Editing a minibinder against a Kickxellomycotina Arf-GAP protein

The target is an Arf-GAP domain-containing protein from Kickxellomycotina fungi, possibly just one domain of the full protein.

Target sequence: MQERHEKILVAMTKEPANALCADCGQPGPRWASWNIGVFLCIRCSGFHRKMGTHISKVKSISLDVWTAEQIEAIQAKGNAKVNAQYNPNAELHPPPSGDREMEQYIRNKYERRLFMTQSSRVSTPTLTHPILNGSILGPMSMDLAGP

The starting binder is a 67-residue helical minibinder: NSLLEFYAEILAETARAMRRNLRLIDEELERGGPNSERFQRRVDKLLNYIKIYREVLRVFRAALAAQ

The two are predicted to dock like this:
């Protein structure tokens, strides 16, 4: 069971988008946030850990035991889908190099959600809610009315 | 510091995994020999833990130096 789960995770990290840390781009991530659905280097996983489990639930690919539900959760996502949601205009928000700056960058990305656009908030790769709840946003508008 | 504690815990866990896998490598060498798939998978797993240990040690030392 656990060897099968580890093989699934390793295979996912061979996909081009998952082969680099979702936040800093360092090659060969061996860590993940299973609820957010990203693969991370050890440094960025440390900053995710500091945000708290209400935001990010960090596990190692090799050291930790994964449940079937956690495997399904990360399989539904991956770095490309999550970055399309949380940082759709990545060229406007390049990751910094310093540790203190990277910690704040990660909080801005996931805790404060400052890099999201109106489109990325409502059109995730998996549908989470409709945008029809009494509010109509212009199709051509870069509207930042969300939080 | 909680980040140093996080790294230290990982180093300790990884060291335990390496020691466990060394024992299993010895057992599988006797059981199936060095060409068996089980022996080779155990060596590959040990190599992966060594890579993790080195990577975590690097960030741990960098965090210590920044204190």
């Amino acid at each position: 069971m656990q060897e099968r789960h580890e093989k699934i995770l390793v295979a996912m990290t061979k996909e081009p988008a998952n082969a680099l840390c979702a936040d800093c781009g360092q090659p060969g991530p061996r860590w993940a946030s299973w609820n957010i659905g990203v693969f991370l280097c050890i440094r960025c996983s440390g900053f995710h850990r500091k945000m708290g489990t209400h935001i990010s639930k960090v596990k190692s690919i090799s050291l930790d035991v994964w449940t079937a539900e956690q495997i399904e959760a990360i399989q539904a996502k991956g770095n490309a889908k999550v970055n399309a949601q949380y940082n759709p205009n990545a060229e406007l928000h390049p990751p910094p190099s310093g540790d203190r700056e990277m910690e704040q960058y990660i909080r801005n990305k996931y805790e404060r959600r400052l890099f999201m656009t109106q489109s990325s908030r409502v059109s995730t790769p998996t549908l989470t809610h409709p945008i029809l709840n009494g509010s109509i946003l212009g199709p051509m508008s870069m509207d930042l009315a969300g939080p | 510091n909680s980040l140093l504690e996080f790294y230290a815990e990982i180093l300790a866990e990884t060291a335990r995994a390496m020691r466990r896998n060394l024992r299993l490598i010895d057992e599988e060498l006797e059981r199936g020999g060095p060409n068996s798939e089980r022996f080779q998978r155990r060596v590959d797993k040990l190599l992966n833990y060594i890579k993790i240990y080195r990577e975590v040690l690097r960030v741990f030392r960098a965090a210590l130096a920044a204190q």

The site on the target includes helical residues (Glu6, Ile42, Arg43, Ser45, Gly46, Phe47, Arg49, Lys50), strand residues (Arg30, Trp31, Val58) and a loop (Ser62, Leu63, Asp64). All structures and binding effects here are computed, and none is measured. Edits always refer to the binder, and each mutant is built on the running best, initially the starting design.

1. Against the running best, p.Phe6Tyr likely wins on binding by a large margin. In the binder's first helix, Phe6 lies against target Ser45, Gly46 and Arg49. Tyrosine keeps the ring against Gly46 and Arg49 and adds a hydrogen bond to Ser45, while binder Ile52 and Val56 gain contact with target Trp31. The hydroxyl plausibly anchors a ring that already fits. This mutant becomes the running best.

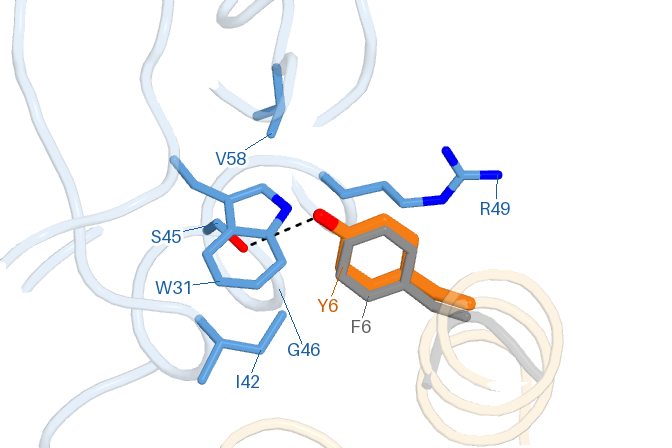
The p.Phe6Tyr edit near target Ser45, Gly46 and Arg49, with the old side chain gray, the new one orange and target residues blue. Only one of the repeated predictions is pictured each time, with dashes for its possible hydrogen bonds; a bond that most other predictions lack is treated as absent in the text.

2. Introducing p.Tyr6Ile + p.Tyr7Arg + p.Glu13Leu + p.Glu55Arg is predicted to lower binding sharply. The mutant cannot be placed reliably on the target, so its contacts are unknown. It removes the binder rings that meet target Ser45 and Ile42, and puts a positive charge where binder Glu55 pairs with target Arg30. Any of these could hurt, and the set is discarded.

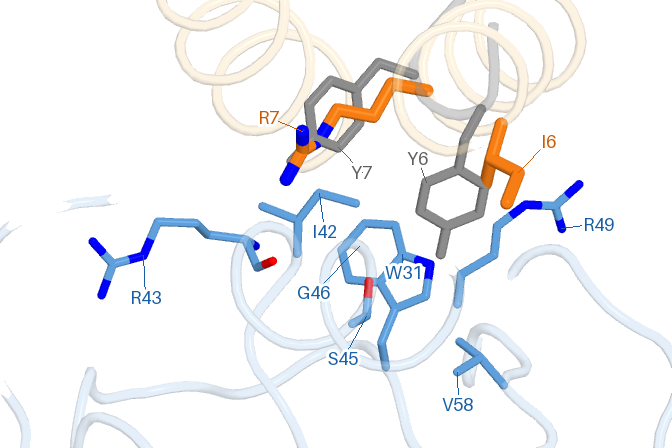
The p.Tyr6Ile and p.Tyr7Arg edits laid onto the earlier design's pose, near target Ile42, Ser45, Gly46 and Arg49.

3. In the models, p.Asn48Leu appears to boost binding. Asn48, in the binder's second helix, hydrogen-bonds to target Ser62, whereas leucine only grazes Ser62 and Arg30. Binder Thr14 gains contact with target Leu63. The contacts do not readily explain the gain, though leucine's greater preference for helices may contribute. The edit is carried forward.

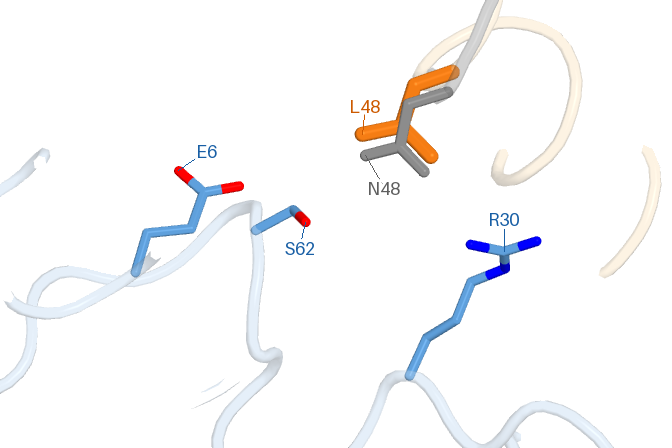
The p.Asn48Leu edit with target Glu6, Arg30 and Ser62.

4. Relative to the running best, p.Tyr6Gln makes the predicted interaction much weaker. Glutamine still reaches target Arg49 but loses the Ser45 hydrogen bond and the contact with Gly46, and binder Tyr7 comes off target Ile42. A flexible polar side chain apparently cannot replace a flat ring over the surface that glycine leaves open. Tyr6 stays.

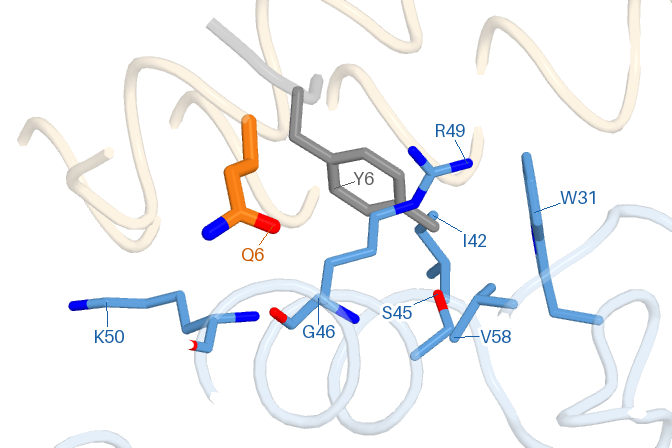
The p.Tyr6Gln edit with target Ser45, Gly46 and Arg49.

5. The predicted affinity conferred by p.Tyr7Lys trails that of the running best by a long way. Tyr7, in the binder's first helix, rests against target Ile42, and with lysine no dependable binding arrangement emerges. The likely problem is trading a broad ring for a positive charge beside a hydrophobic residue, with target Arg43 also nearby. Tyr7 is retained.

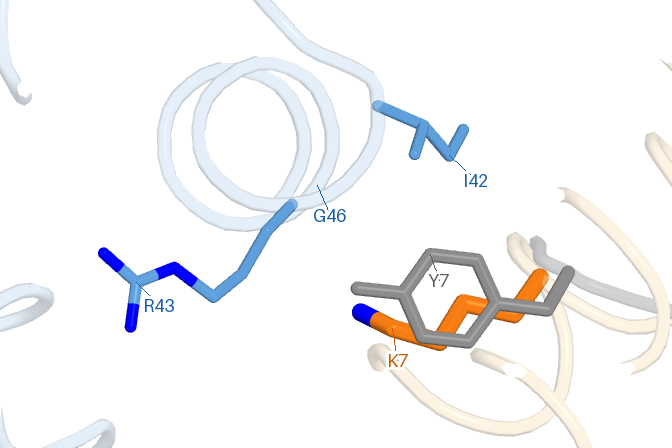
The p.Tyr7Lys edit laid onto the earlier design's pose, near target Ile42, Arg43 and Gly46.

6. In the p.Tyr49Arg variant, the binder's modelled hold on the target is weaker. Tyr49, in the second helix, covers Leu63 of the target's loop, which arginine hardly reaches. An exposed leucine probably suits an aromatic face better than a mobile, charged side chain. The edit is dropped.

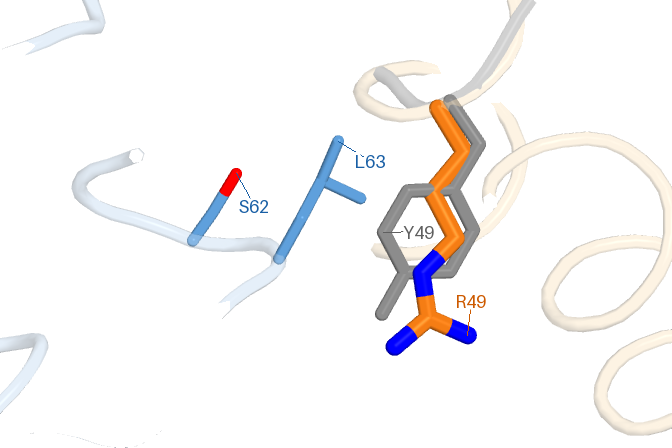
The p.Tyr49Arg edit with target Ser62 and Leu63.

7. Against the running best, p.Ser2Ile + p.Asn21Thr + p.Arg41Lys + p.Lys51Glu likely wins on binding. Binder Ile2 leans on target Lys50, which serine only brushes. Binder Lys51 sits close to the like charge of target Arg30, and glutamate turns this into a salt bridge. Binder Tyr6 also picks up target Val58, while binder positions 21 and 41 have no lasting target contact before or after. The edits at 2 and 51 look the most relevant, but neither is isolated here. All four are carried forward.

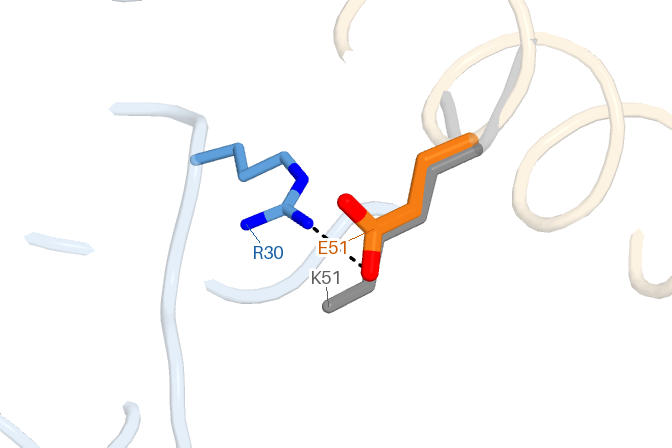
The p.Lys51Glu edit with target Arg30.

8. Introducing p.Tyr6Pro + p.Tyr7Ile + p.Leu48Ile + p.Arg58Tyr is expected to lower binding greatly. Binder Pro6 touches target Gly46 and Lys50 but gives up Ser45, Arg49 and Val58. Binder Ile7 still meets target Ile42, Ile48 remains marginal, and position 58 stays off the target. Near the binder's N-terminus, Leu3 loses target Lys50 and Ile2 gains target Phe47, Asp99 and Glu103. Replacing Tyr6 with a helix-disrupting proline is the main suspect, though the edits cannot be separated. None is kept.

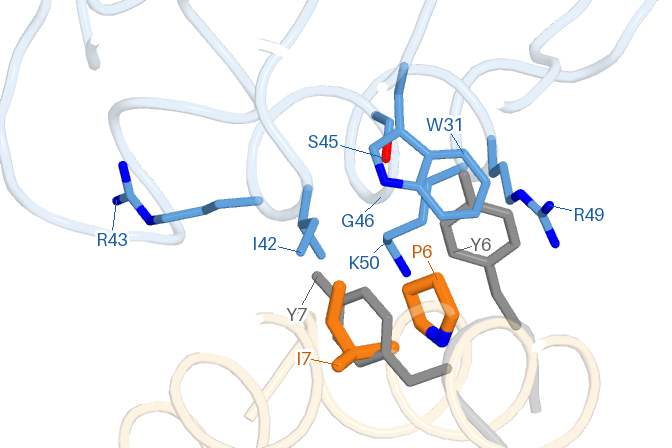
The p.Tyr6Pro and p.Tyr7Ile edits with target Ile42, Ser45, Gly46, Arg49 and Lys50.

9. In the models, p.Ile10Val + p.Leu48Asn + p.Glu55Gln + p.Val56Leu appears to compromise binding severely. Binder Val10 keeps target Trp31, and Asn48 hydrogen-bonds to target Arg30 and Ser62. However, binder Gln55 loses the Arg30 salt bridge, and Leu56 keeps target Ile42 but loses Trp31. The binder's Tyr6 leaves target Val58, and its Lys45 no longer pairs with target Glu6. The blame cannot be assigned, but the added hydrogen bonds do not rescue the set, which is discarded.

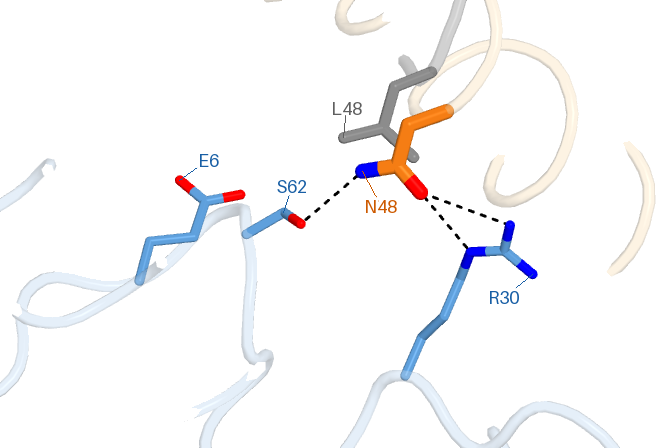
The p.Leu48Asn edit with target Glu6, Arg30 and Ser62.

10. Relative to the running best, p.Glu55Tyr makes the computed interaction weaker. Glu55, in the binder's second helix, lies along target Arg30 and forms a salt bridge with it, while tyrosine contacts target Ile42 instead. Binder Ile10 and Ile52 gain target Ile42 and Leu63 respectively, but binder Leu3, Tyr6 and Ile52 lose target Lys50, Val58 and Arg30. Such scattered changes suggest that the bulky ring shifts how the helices sit. Glu55 stays.

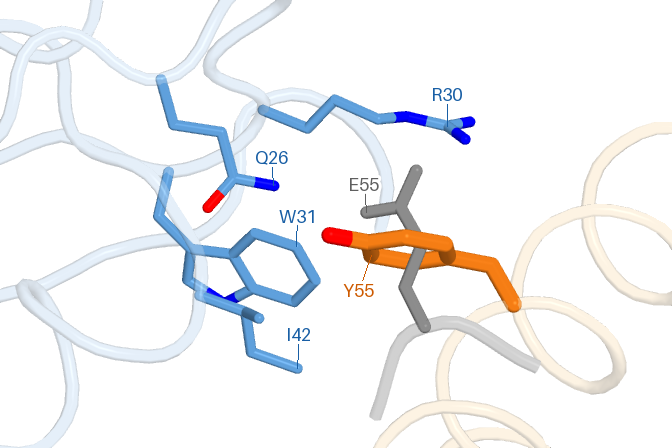
The p.Glu55Tyr edit with target Arg30, Trp31 and Ile42.

11. The expected affinity conferred by p.Leu3Phe trails that of the running best. Leu3, early in the binder's first helix, fits against target Gly46 and Lys50. Phenylalanine keeps Gly46 but exchanges Lys50 for Phe47, and binder Tyr6 trades target Val58 for Ile42. The larger, stiffer side chain may fit this edge less well, despite being hydrophobic. Leu3 is retained.

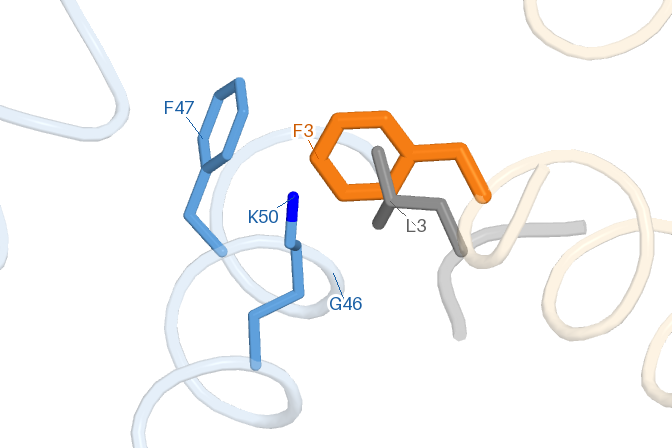
The p.Leu3Phe edit with target Gly46, Phe47 and Lys50.

12. In the p.Glu55Asp variant, the binder's predicted hold on the target is essentially unchanged. The shorter acid loses the salt bridge and only skims target Arg30 and Ile42, while binder Leu48 and Val59 gain target Arg30 and Arg43 respectively. The bridge therefore looks dispensable, and the cost of tyrosine here may reflect its bulk or its lack of negative charge. With no gain, Glu55 stays.

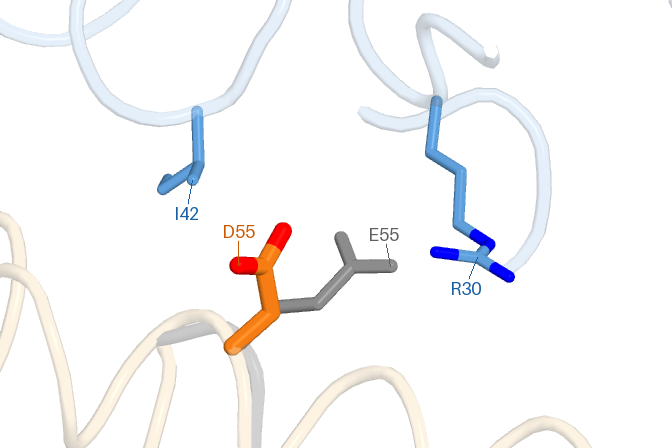
The p.Glu55Asp edit with target Arg30 and Ile42.

13. Against the running best, p.Leu3Glu likely loses on binding. Glutamate gives up leucine's contacts with target Gly46 and Lys50. It forms no salt bridge with that lysine and ends up near the like charge of target Glu103. Binder Tyr6 again trades target Val58 for Ile42. Taken with the phenylalanine result, this suggests that the position suits a medium aliphatic side chain. The edit is dropped.

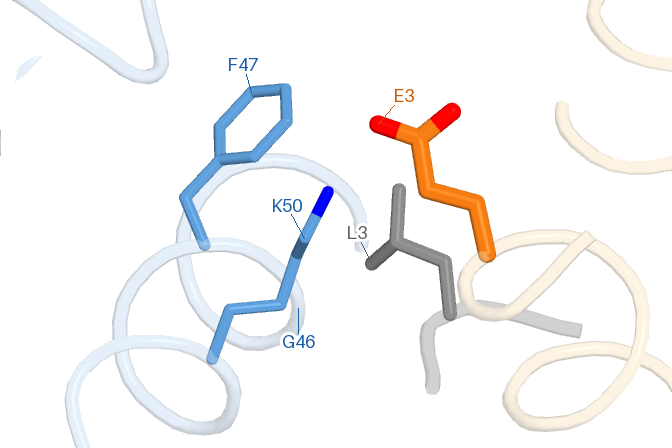
The p.Leu3Glu edit with target Gly46, Phe47 and Lys50.

14. Introducing p.Glu13Arg is predicted to leave binding about the same. Glu13, in the binder's first helix, sits near the like charge of target Asp64. Arginine forms a salt bridge there and hydrogen-bonds to the backbone of target Leu63. Binder Val59 gains target Arg43, while binder Tyr6 loses target Val58. The new polar contacts bring no net benefit, perhaps because water competes for them, and Glu13 remains.

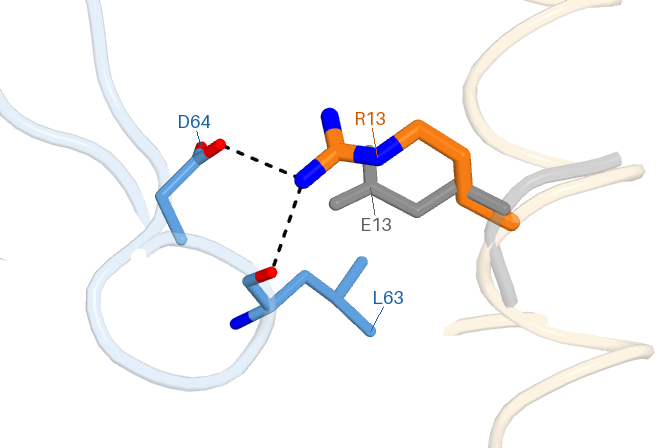
The p.Glu13Arg edit with target Leu63 and Asp64.

15. In the models, p.Glu51Gln appears to be neutral. Binder Glu51 forms a salt bridge with target Arg30, whereas glutamine makes only glancing contact. This bridge also seems to add little. If position 51 helps in mutant 7, removing the repelling lysine may matter more than adding an acid. The running best keeps Glu51.

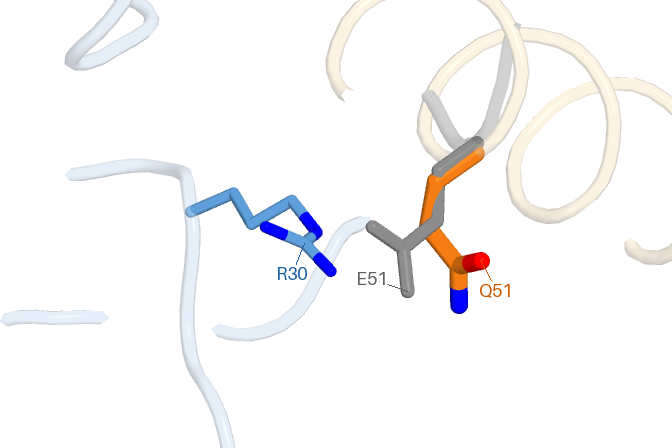
The p.Glu51Gln edit with target Arg30.

16. Relative to the running best, p.Tyr7Leu + p.Thr14Val + p.Tyr49Asp + p.Glu51Tyr makes the predicted interaction far weaker. The model finds no trustworthy placement, so new contacts cannot be read. The replaced binder residues meet target Ile42 (Tyr7), Leu63 (Thr14 and Tyr49) and Arg30 (Glu51). Losing both tyrosines is a plausible cause, given the single edits at those positions, but it is not isolated. The set is discarded.

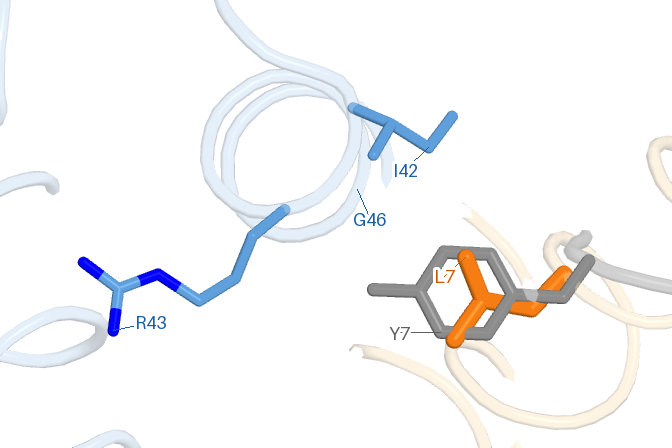
The p.Tyr7Leu edit with target Ile42, Arg43 and Gly46.

17. The computed affinity conferred by p.Leu48Pro falls far below that of the running best. Both side chains have only fleeting target contact, but proline lacks the backbone NH that a helix needs, so it probably distorts the binder's second helix. Binder Ile52 loses target Arg30 and binder Tyr6 loses target Val58, while the binder's N-terminus gains target Phe47, Asp99 and Glu103. Leu48 stays.

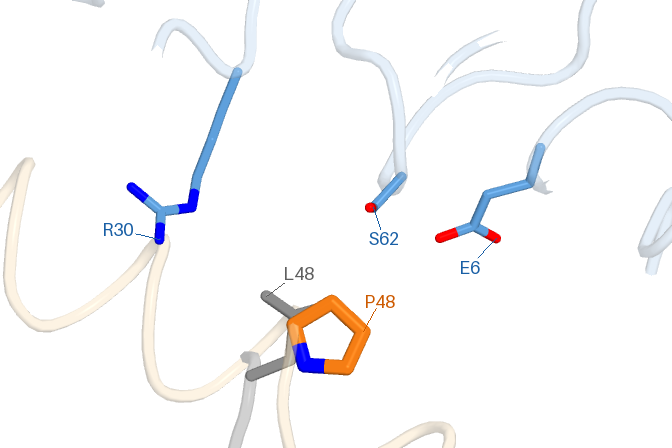
The p.Leu48Pro edit with target Glu6, Arg30 and Ser62.

The overall best is mutant 7, which carries p.Ser2Ile + p.Phe6Tyr + p.Asn21Thr + p.Arg41Lys + p.Asn48Leu + p.Lys51Glu relative to the start. It is predicted to bind far better than the starting design, with a confidently modelled interface.

Final sequence: NILLEYYAEILAETARAMRRTLRLIDEELERGGPNSERFQKRVDKLLLYIEIYREVLRVFRAALAAQ

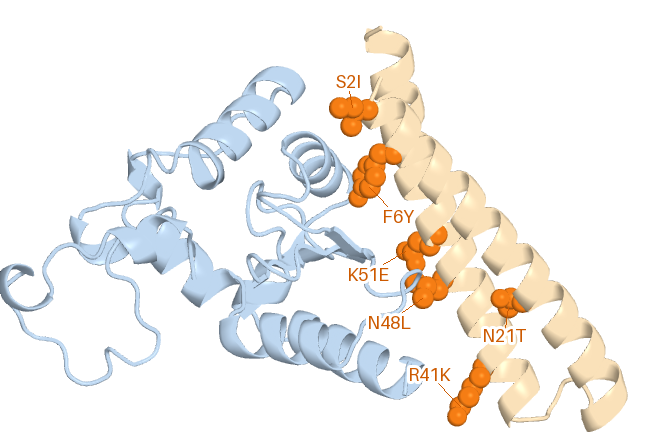
The whole final complex, with the target pale blue, the binder pale orange and side chains that differ from the start as orange spheres.

For this target, the predictions favor tyrosine at binder position 6, with its ring over target Gly46 and Arg49 and a hydrogen bond to Ser45. They also favor binder Tyr7 against target Ile42, binder Tyr49 against target Leu63, and binder Leu3 against target Gly46 and Lys50. Binder Ile10, Ile52, Val56 and Val59 complete a nonpolar face across target Arg30, Trp31 and Ile42, although none is tested alone. Binder position 48 does best with helix-friendly leucine despite minimal contact.

Salt bridges appear to count for less. Near target Arg30, the models accept glutamate or glutamine at binder position 51 and either acid at 55, and pairing with target Asp64 brings no clear gain. The predictions argue against losing the ring at binder position 6, placing a positive charge at 7 or 49, using an acid or phenylalanine at 3, putting a bulky ring at 55, and introducing proline within the second helix.